Interviewer: What surface of the target does this nanobody cover?

Designer: It covers several strands, nearby loops and the C-terminal tail of ThiS, a thiamine biosynthesis protein from Lederbergia lenta. All structures and binding effects here come from computation, not measurement.

Interviewer: The target sequence is MQIVLNGKMQEIPIEVTRVKELIHFLSLNKDLAIVEQNGRILGRSEWSEMEITDNDHFEIVQFVGGG

The starting binder, numbered sequentially rather than by an antibody scheme, is QVQLQESGGGLVQAGGSLRLSCAASGSTSSFSLGGWYRQAPGKEREFVAGILRRGATIYADSVKGRFTISRDNAKNTVYLQMNSLKPEDTAVYYCAVARRLRGVIFNLATGEWDYWGQGTQVTVSS

The two are predicted to dock like this:
């Protein structure tokens, strides 16, 4: 299955079917990540319920630093 | 080439409010990330607030609850509403934009910002 992640095509494993699993696949810190799916900003409580569809457009960013 | 013009700085008493604007000219393309930084005399530049293209926001802990970042994509402009100002908010405030996210990890201290403004002075007196 493929998605558009931050403007680039990305192949993801078949077992990654929910947004929460995508965060784990990308090795992101869930407490620091911001997720937007198809133009909608997702709250963290939605990550376990939101499914990934072929050709979904994600903008995902983890901010670090900034002292 | 994009040029950033900050405005709205000035002198204000503690507890007061200011609204900063950062207008991007020279391109009609929207930016993926807009942000505000500040630098007080004798200190390192520090992150204040950031906003993604569709409105997700992040704030430094020192300003959370007092400052609000927003954007008007039609005007290619980023705003910073600063309420309940304190003398320690005194600094030169800089806006920055990035056209697109480059990867998933963004370092707020060094970030890959494409353009920076020249800065606007904010002075908060007691």

How does it sit?

Designer: Its CDR3 backbone pairs with target Q62 and V64, as neighboring strands do. Hydrophobic side chains cover target V61 and F63, and CDR2 arginines form salt bridges with target E36 and E59.

Interviewer: Each trial is compared with the parent sequence, the best so far. How is binding affected by R54G/L101I?

Designer: Very positively, in the prediction. Binder position 54 loses its salt bridge with target E36, but the backbones of G54 and G55 now hydrogen-bond to that glutamate. Binder S32 gains a hydrogen bond to target E59, while I101 keeps leucine's contacts with target N6 and V61. Glycine may let CDR2 settle around E36, though either replacement could contribute. Both enter the parent sequence.

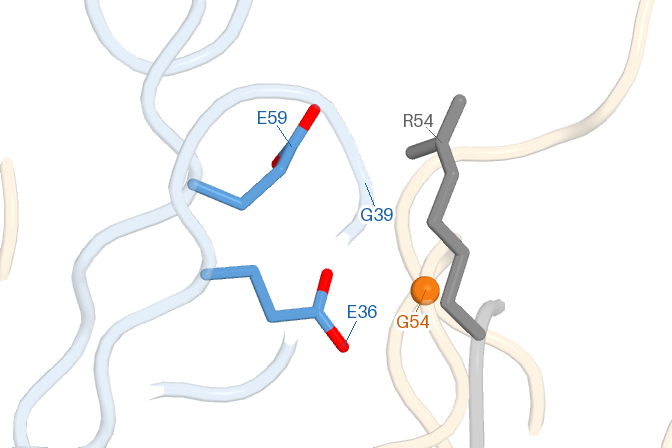
R54G near target E36, G39 and E59, with the old side chain gray, the new one orange and target residues blue. These views use one predicted model apiece and draw its polar contacts as dashes; the text follows the consensus of the predictions, so the two can differ.

Interviewer: Should I prioritize S32V/I105L/N107R/L108M?

Designer: No, predicted binding falls sharply. Valine cannot make serine's hydrogen bond to target E59, and binder R53 loses its salt bridge there. R107 and M108 only graze target V64, and the backbone pairing at 108 disappears, suggesting a loosened grip on the tail.

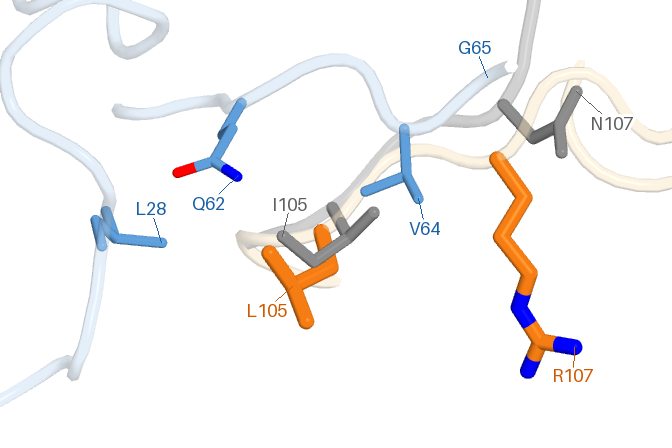
I105L and N107R with target L28, Q62, V64 and G65.

Interviewer: Would L52P/G55Y/L108V be a step backward?

Designer: Yes, a large one in the model. Proline trades leucine's contacts with target I34, E36 and V61 for F63. Binder positions 54 and 55 stop hydrogen-bonding to E36, and the bonds to target E59 go too. V108 keeps its backbone pairing, so I suspect the CDR2 changes.

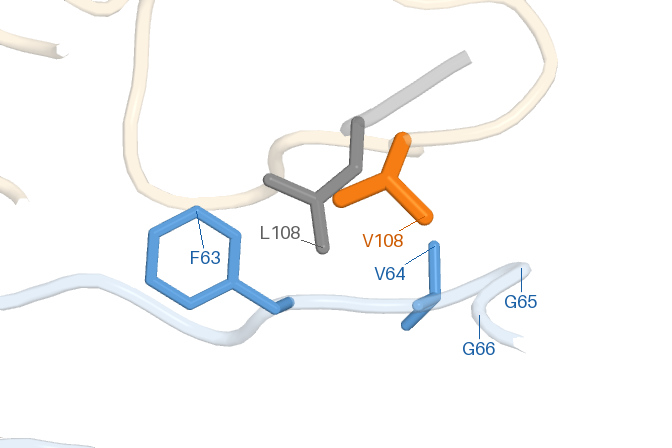
L108V with target F63, V64, G65 and G66.

Interviewer: Could R53N/F106L/L108G boost affinity?

Designer: No, it is expected to reduce it greatly. Uncharged N53 loses the salt bridge with target E59, and G108 has no side chain to lay against target F63. The backbone pairing at binder 106 and 108 survives, but the binder shifts, so pairing alone seems insufficient.

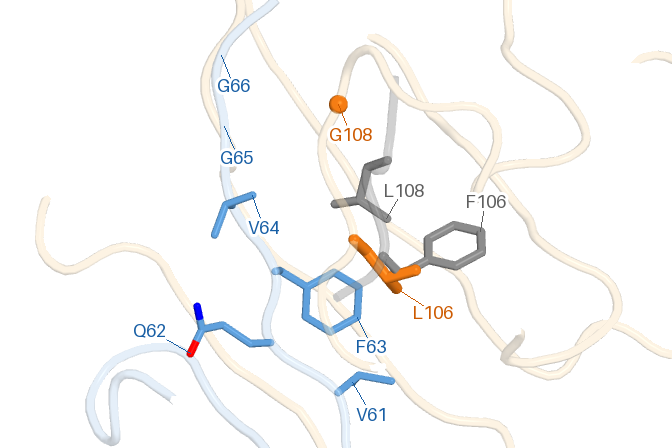
F106L and L108G along target V61 through G66.

Interviewer: What does G103V/F106I do to binding?

Designer: It weakens predicted binding considerably. V103 loses glycine's backbone hydrogen bond to target N6. I106 still pairs with the target strand and touches F63, but binder L33 loses that ring, and N107 leaves target V64. A branched side chain may fit less well than the flat phenylalanine, though the replacements aren't separated.

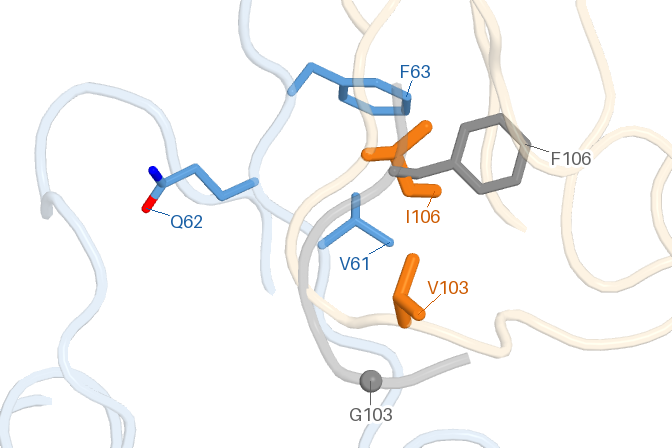
F106I and G103V with target V61, Q62 and F63.

Interviewer: Is L33W/A56M worth prioritizing?

Designer: No, computed binding drops steeply, and no reliable bound arrangement emerges. In the parent sequence, L33 touches target F63, and A56 sits against target E36 and I41. Both replacements add bulk, so crowding is plausible.

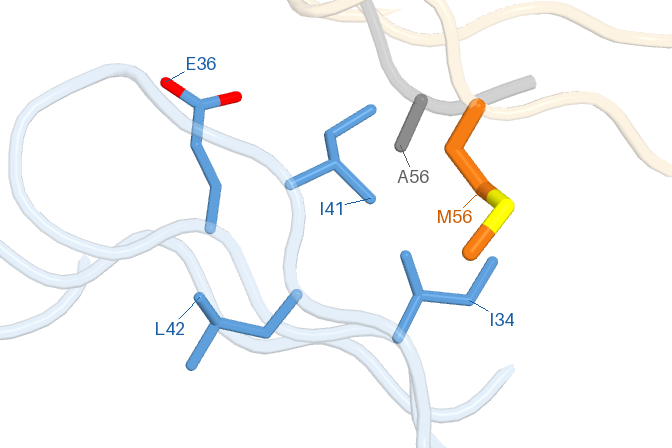
A56M with target I34, E36, I41 and L42.

Interviewer: Would A56S/I58Y/R99E/A109G set the binder back?

Designer: No, it is a predicted step forward. S56 keeps alanine's backbone hydrogen bond to target E36 and adds one through its hydroxyl, which suits a carboxylate. Y58 touches target F63 as isoleucine does. Position 99 has no steady contact either way, and G109 merely brushes target V64. Serine offers the clearest explanation, without proof, and all these replacements join the parent sequence.

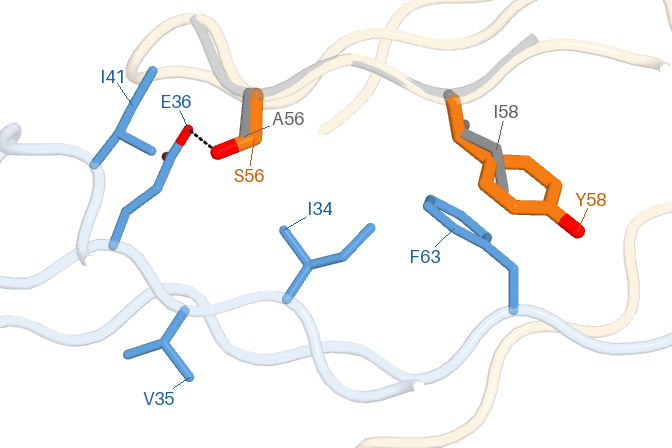
A56S and I58Y with target I34, V35, E36, I41 and F63.

Interviewer: Could R53S/G103S/F106A/G109Y strengthen binding?

Designer: No, it likely weakens it greatly, and the model cannot place the binder with confidence. The replacements remove the charge that pairs with target E59 and the ring that meets target F63, either of which could be costly.

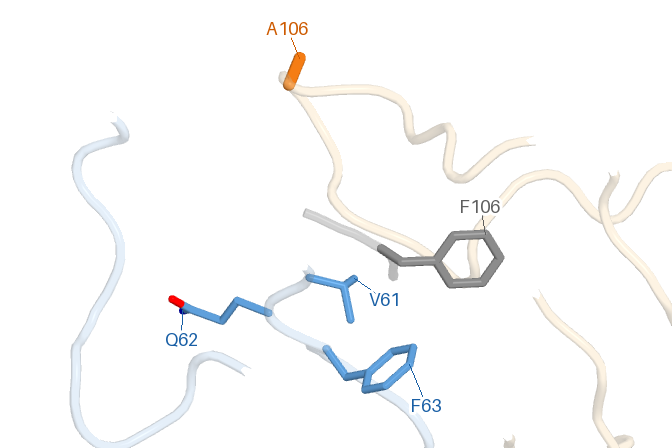
F106A laid onto the earlier design's pose, with target V61, Q62 and F63.

Interviewer: How does binding respond to S32D/G54D/I105Y?

Designer: Very negatively, as modelled, with no dependable pose. In the parent sequence, S32 and G54 hydrogen-bond to target E59 and E36, so aspartates there probably meet repulsion. Tyrosine also adds bulk where I105 lies against target Q62 and V64.

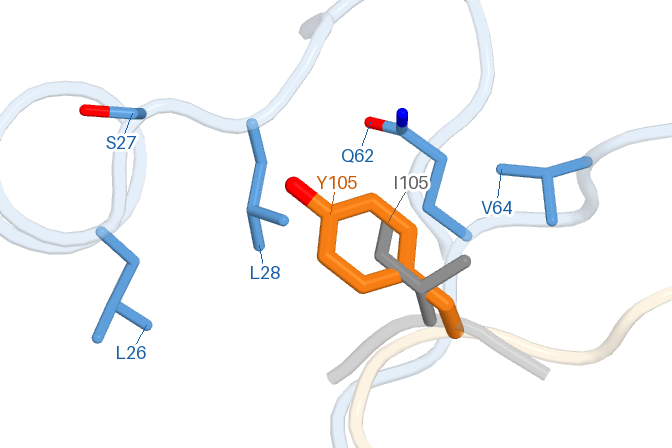
I105Y with target L26, S27, L28, Q62 and V64.

Interviewer: Should G54N/I101Y/V104L/N107P be high on my list?

Designer: No, predicted binding is far weaker and the placement uncertain. Larger side chains may crowd the spots where binder I101 meets target N6 and V61, and binder V104 meets target L5 and L28. Proline could also distort the stretch that pairs with the target strand.

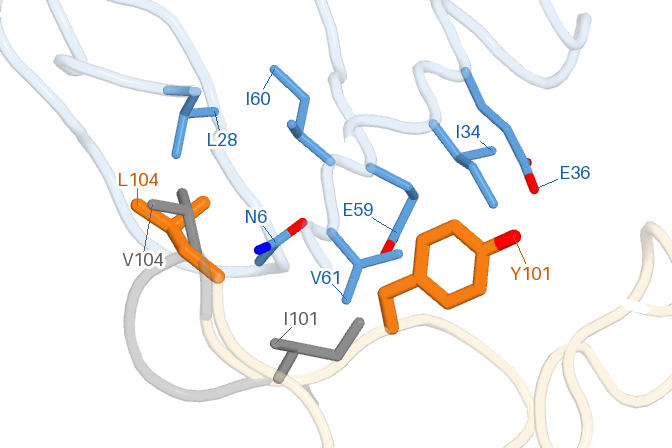
V104L and I101Y with target N6, L28, I34, E36 and E59 through V61.

Interviewer: Would R100D/L108T be a step backward?

Designer: Yes, predicted binding worsens greatly, leaving no trustworthy pose. Binder R100 hydrogen-bonds to the backbone of target N6, which a short aspartate is unlikely to reproduce. Threonine offers less hydrophobic surface than leucine to target F63.

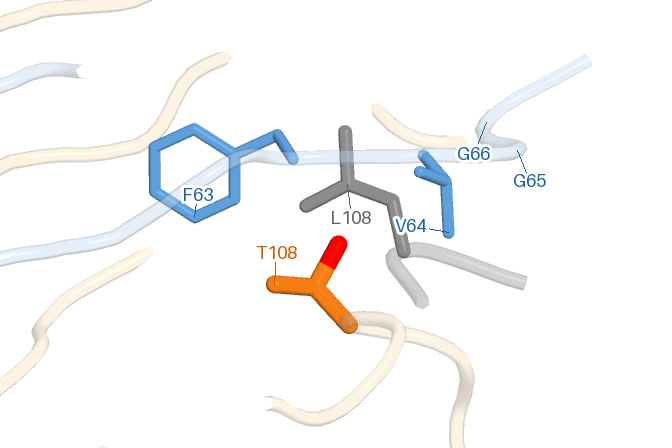
L108T laid onto the earlier design's pose, with target F63 through G66.

Interviewer: Could S32G/G103D/G109S raise affinity?

Designer: Yes, it is predicted to. S109 gains a hydrogen bond to the backbone of target G65, a natural partner for a hydroxyl on a glycine-rich tail. Yet G32 gives up its bond to target E59, and D103 loses the one to target N6, only skimming V61. Those bonds appear dispensable, and the contacts only partly explain the gain. This becomes the parent sequence.

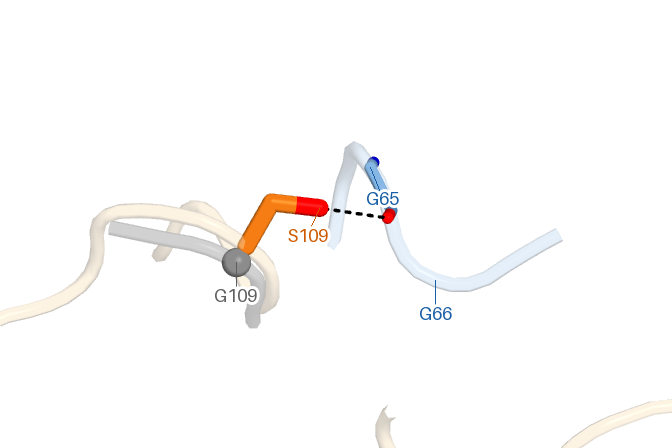
G109S with target G65 and G66.

Interviewer: How is binding affected by I101L/V104P/L108W?

Designer: The prediction is strongly negative, with no settled pose. Binder V104 pairs with the backbone of target Q62, and proline lacks the amide hydrogen that such pairing can require. Tryptophan may be too large beside target F63. Leucine at 101 already docks in the starting binder, making it a weaker suspect.

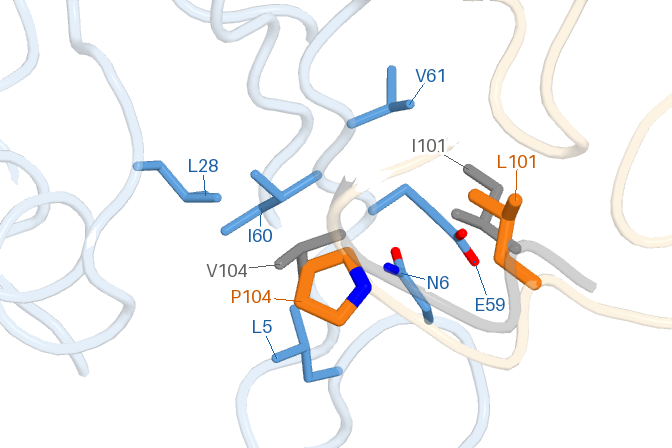
V104P and I101L with target L5, N6, L28 and E59 through V61.

Interviewer: Should I prioritize L52G/Y58M/I101V/L108N?

Designer: No, expected binding falls a long way, and the docking is unreliable. Glycine removes a side chain that reaches target I34, E36, V61 and F63. The other replacements shrink or make polar the groups around that same patch, probably leaving it poorly covered.

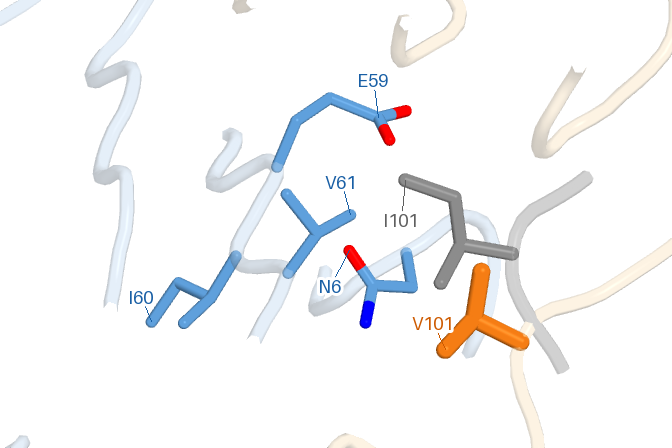
I101V with target N6, E59, I60 and V61.

Interviewer: Would L52Y/I105L/N107D/L108Q lose ground?

Designer: Yes, a great deal in the prediction, with no convincing placement. Tyrosine may not fit the space L52 fills between target I34, E36, V61 and F63. D107 brings charge to the position beside target V64, and Q108 a polar amide to the one beside F63.

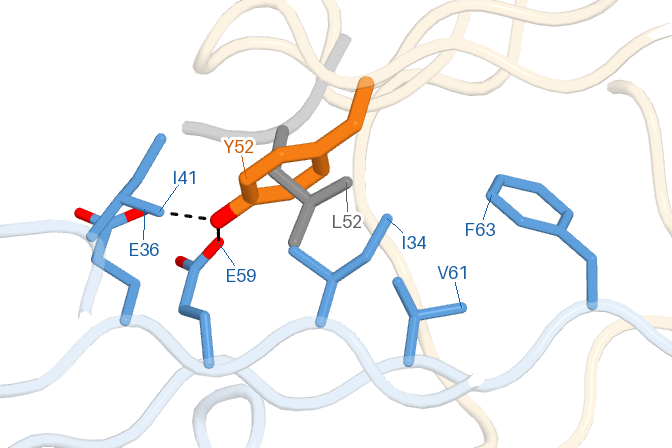
L52Y with target I34, E36, I41, E59, V61 and F63.

Interviewer: Could G55E/S56R/F106S improve affinity?

Designer: No, it likely reduces it sharply, and the pose is unresolved. E55 puts an acid where the parent sequence hydrogen-bonds to target E36. Arginine might pair with that glutamate, but it displaces the compact serine. S106 strips away the ring against target F63.

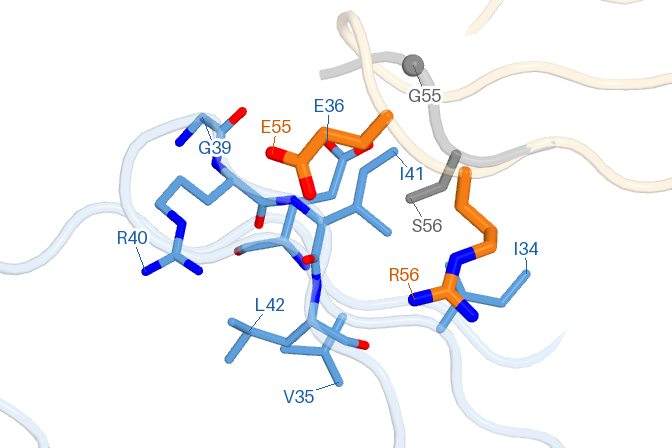
S56R and G55E laid onto the earlier design's pose, with target I34, V35, E36 and G39 through L42.

Interviewer: Which design is best overall?

Designer: The one combining R54G/L101I, A56S/I58Y/R99E/A109G and S32G/G103D/G109S, with serine ending up at 109. It has a confidently modelled interface and far better predicted binding than the start.

Its sequence is QVQLQESGGGLVQAGGSLRLSCAASGSTSSFGLGGWYRQAPGKEREFVAGILRGGSTYYADSVKGRFTISRDNAKNTVYLQMNSLKPEDTAVYYCAVAERIRDVIFNLSTGEWDYWGQGTQVTVSS

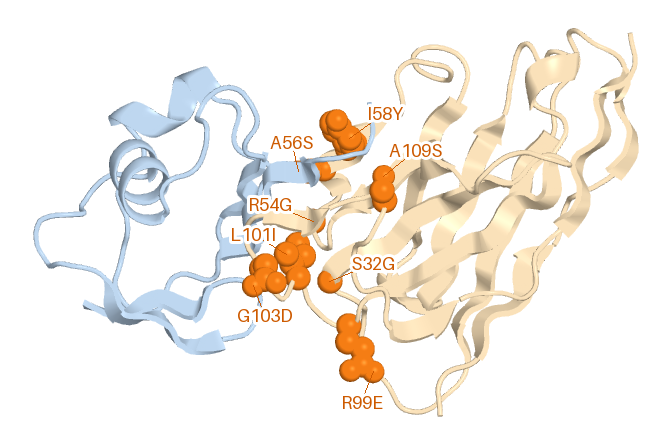
The final complex, target pale blue and binder pale orange, with side chains that differ from the start as orange spheres.

Interviewer: What does this target want from a binder?

Designer: The predictions favor a CDR3 whose backbone pairs with target Q62 and V64 through V104, F106 and L108. They favor hydrophobic cover for target I34, V61 and F63, supplied by binder L33, L52, Y58, I101, F106 and L108. Target E36 suits a compact glycine-glycine-serine turn at binder 54 to 56, and target E59 suits binder R53. At the edges, binder R100 and S109 hydrogen-bond to the backbones of target N6 and G65.

They disfavor acids facing those glutamates, extra bulk in the CDR2 turn, and proline in the paired strand. Every variant replacing L52, R53, F106 or L108 has much weaker predicted binding, but each carries other replacements too, so these preferences remain inferences.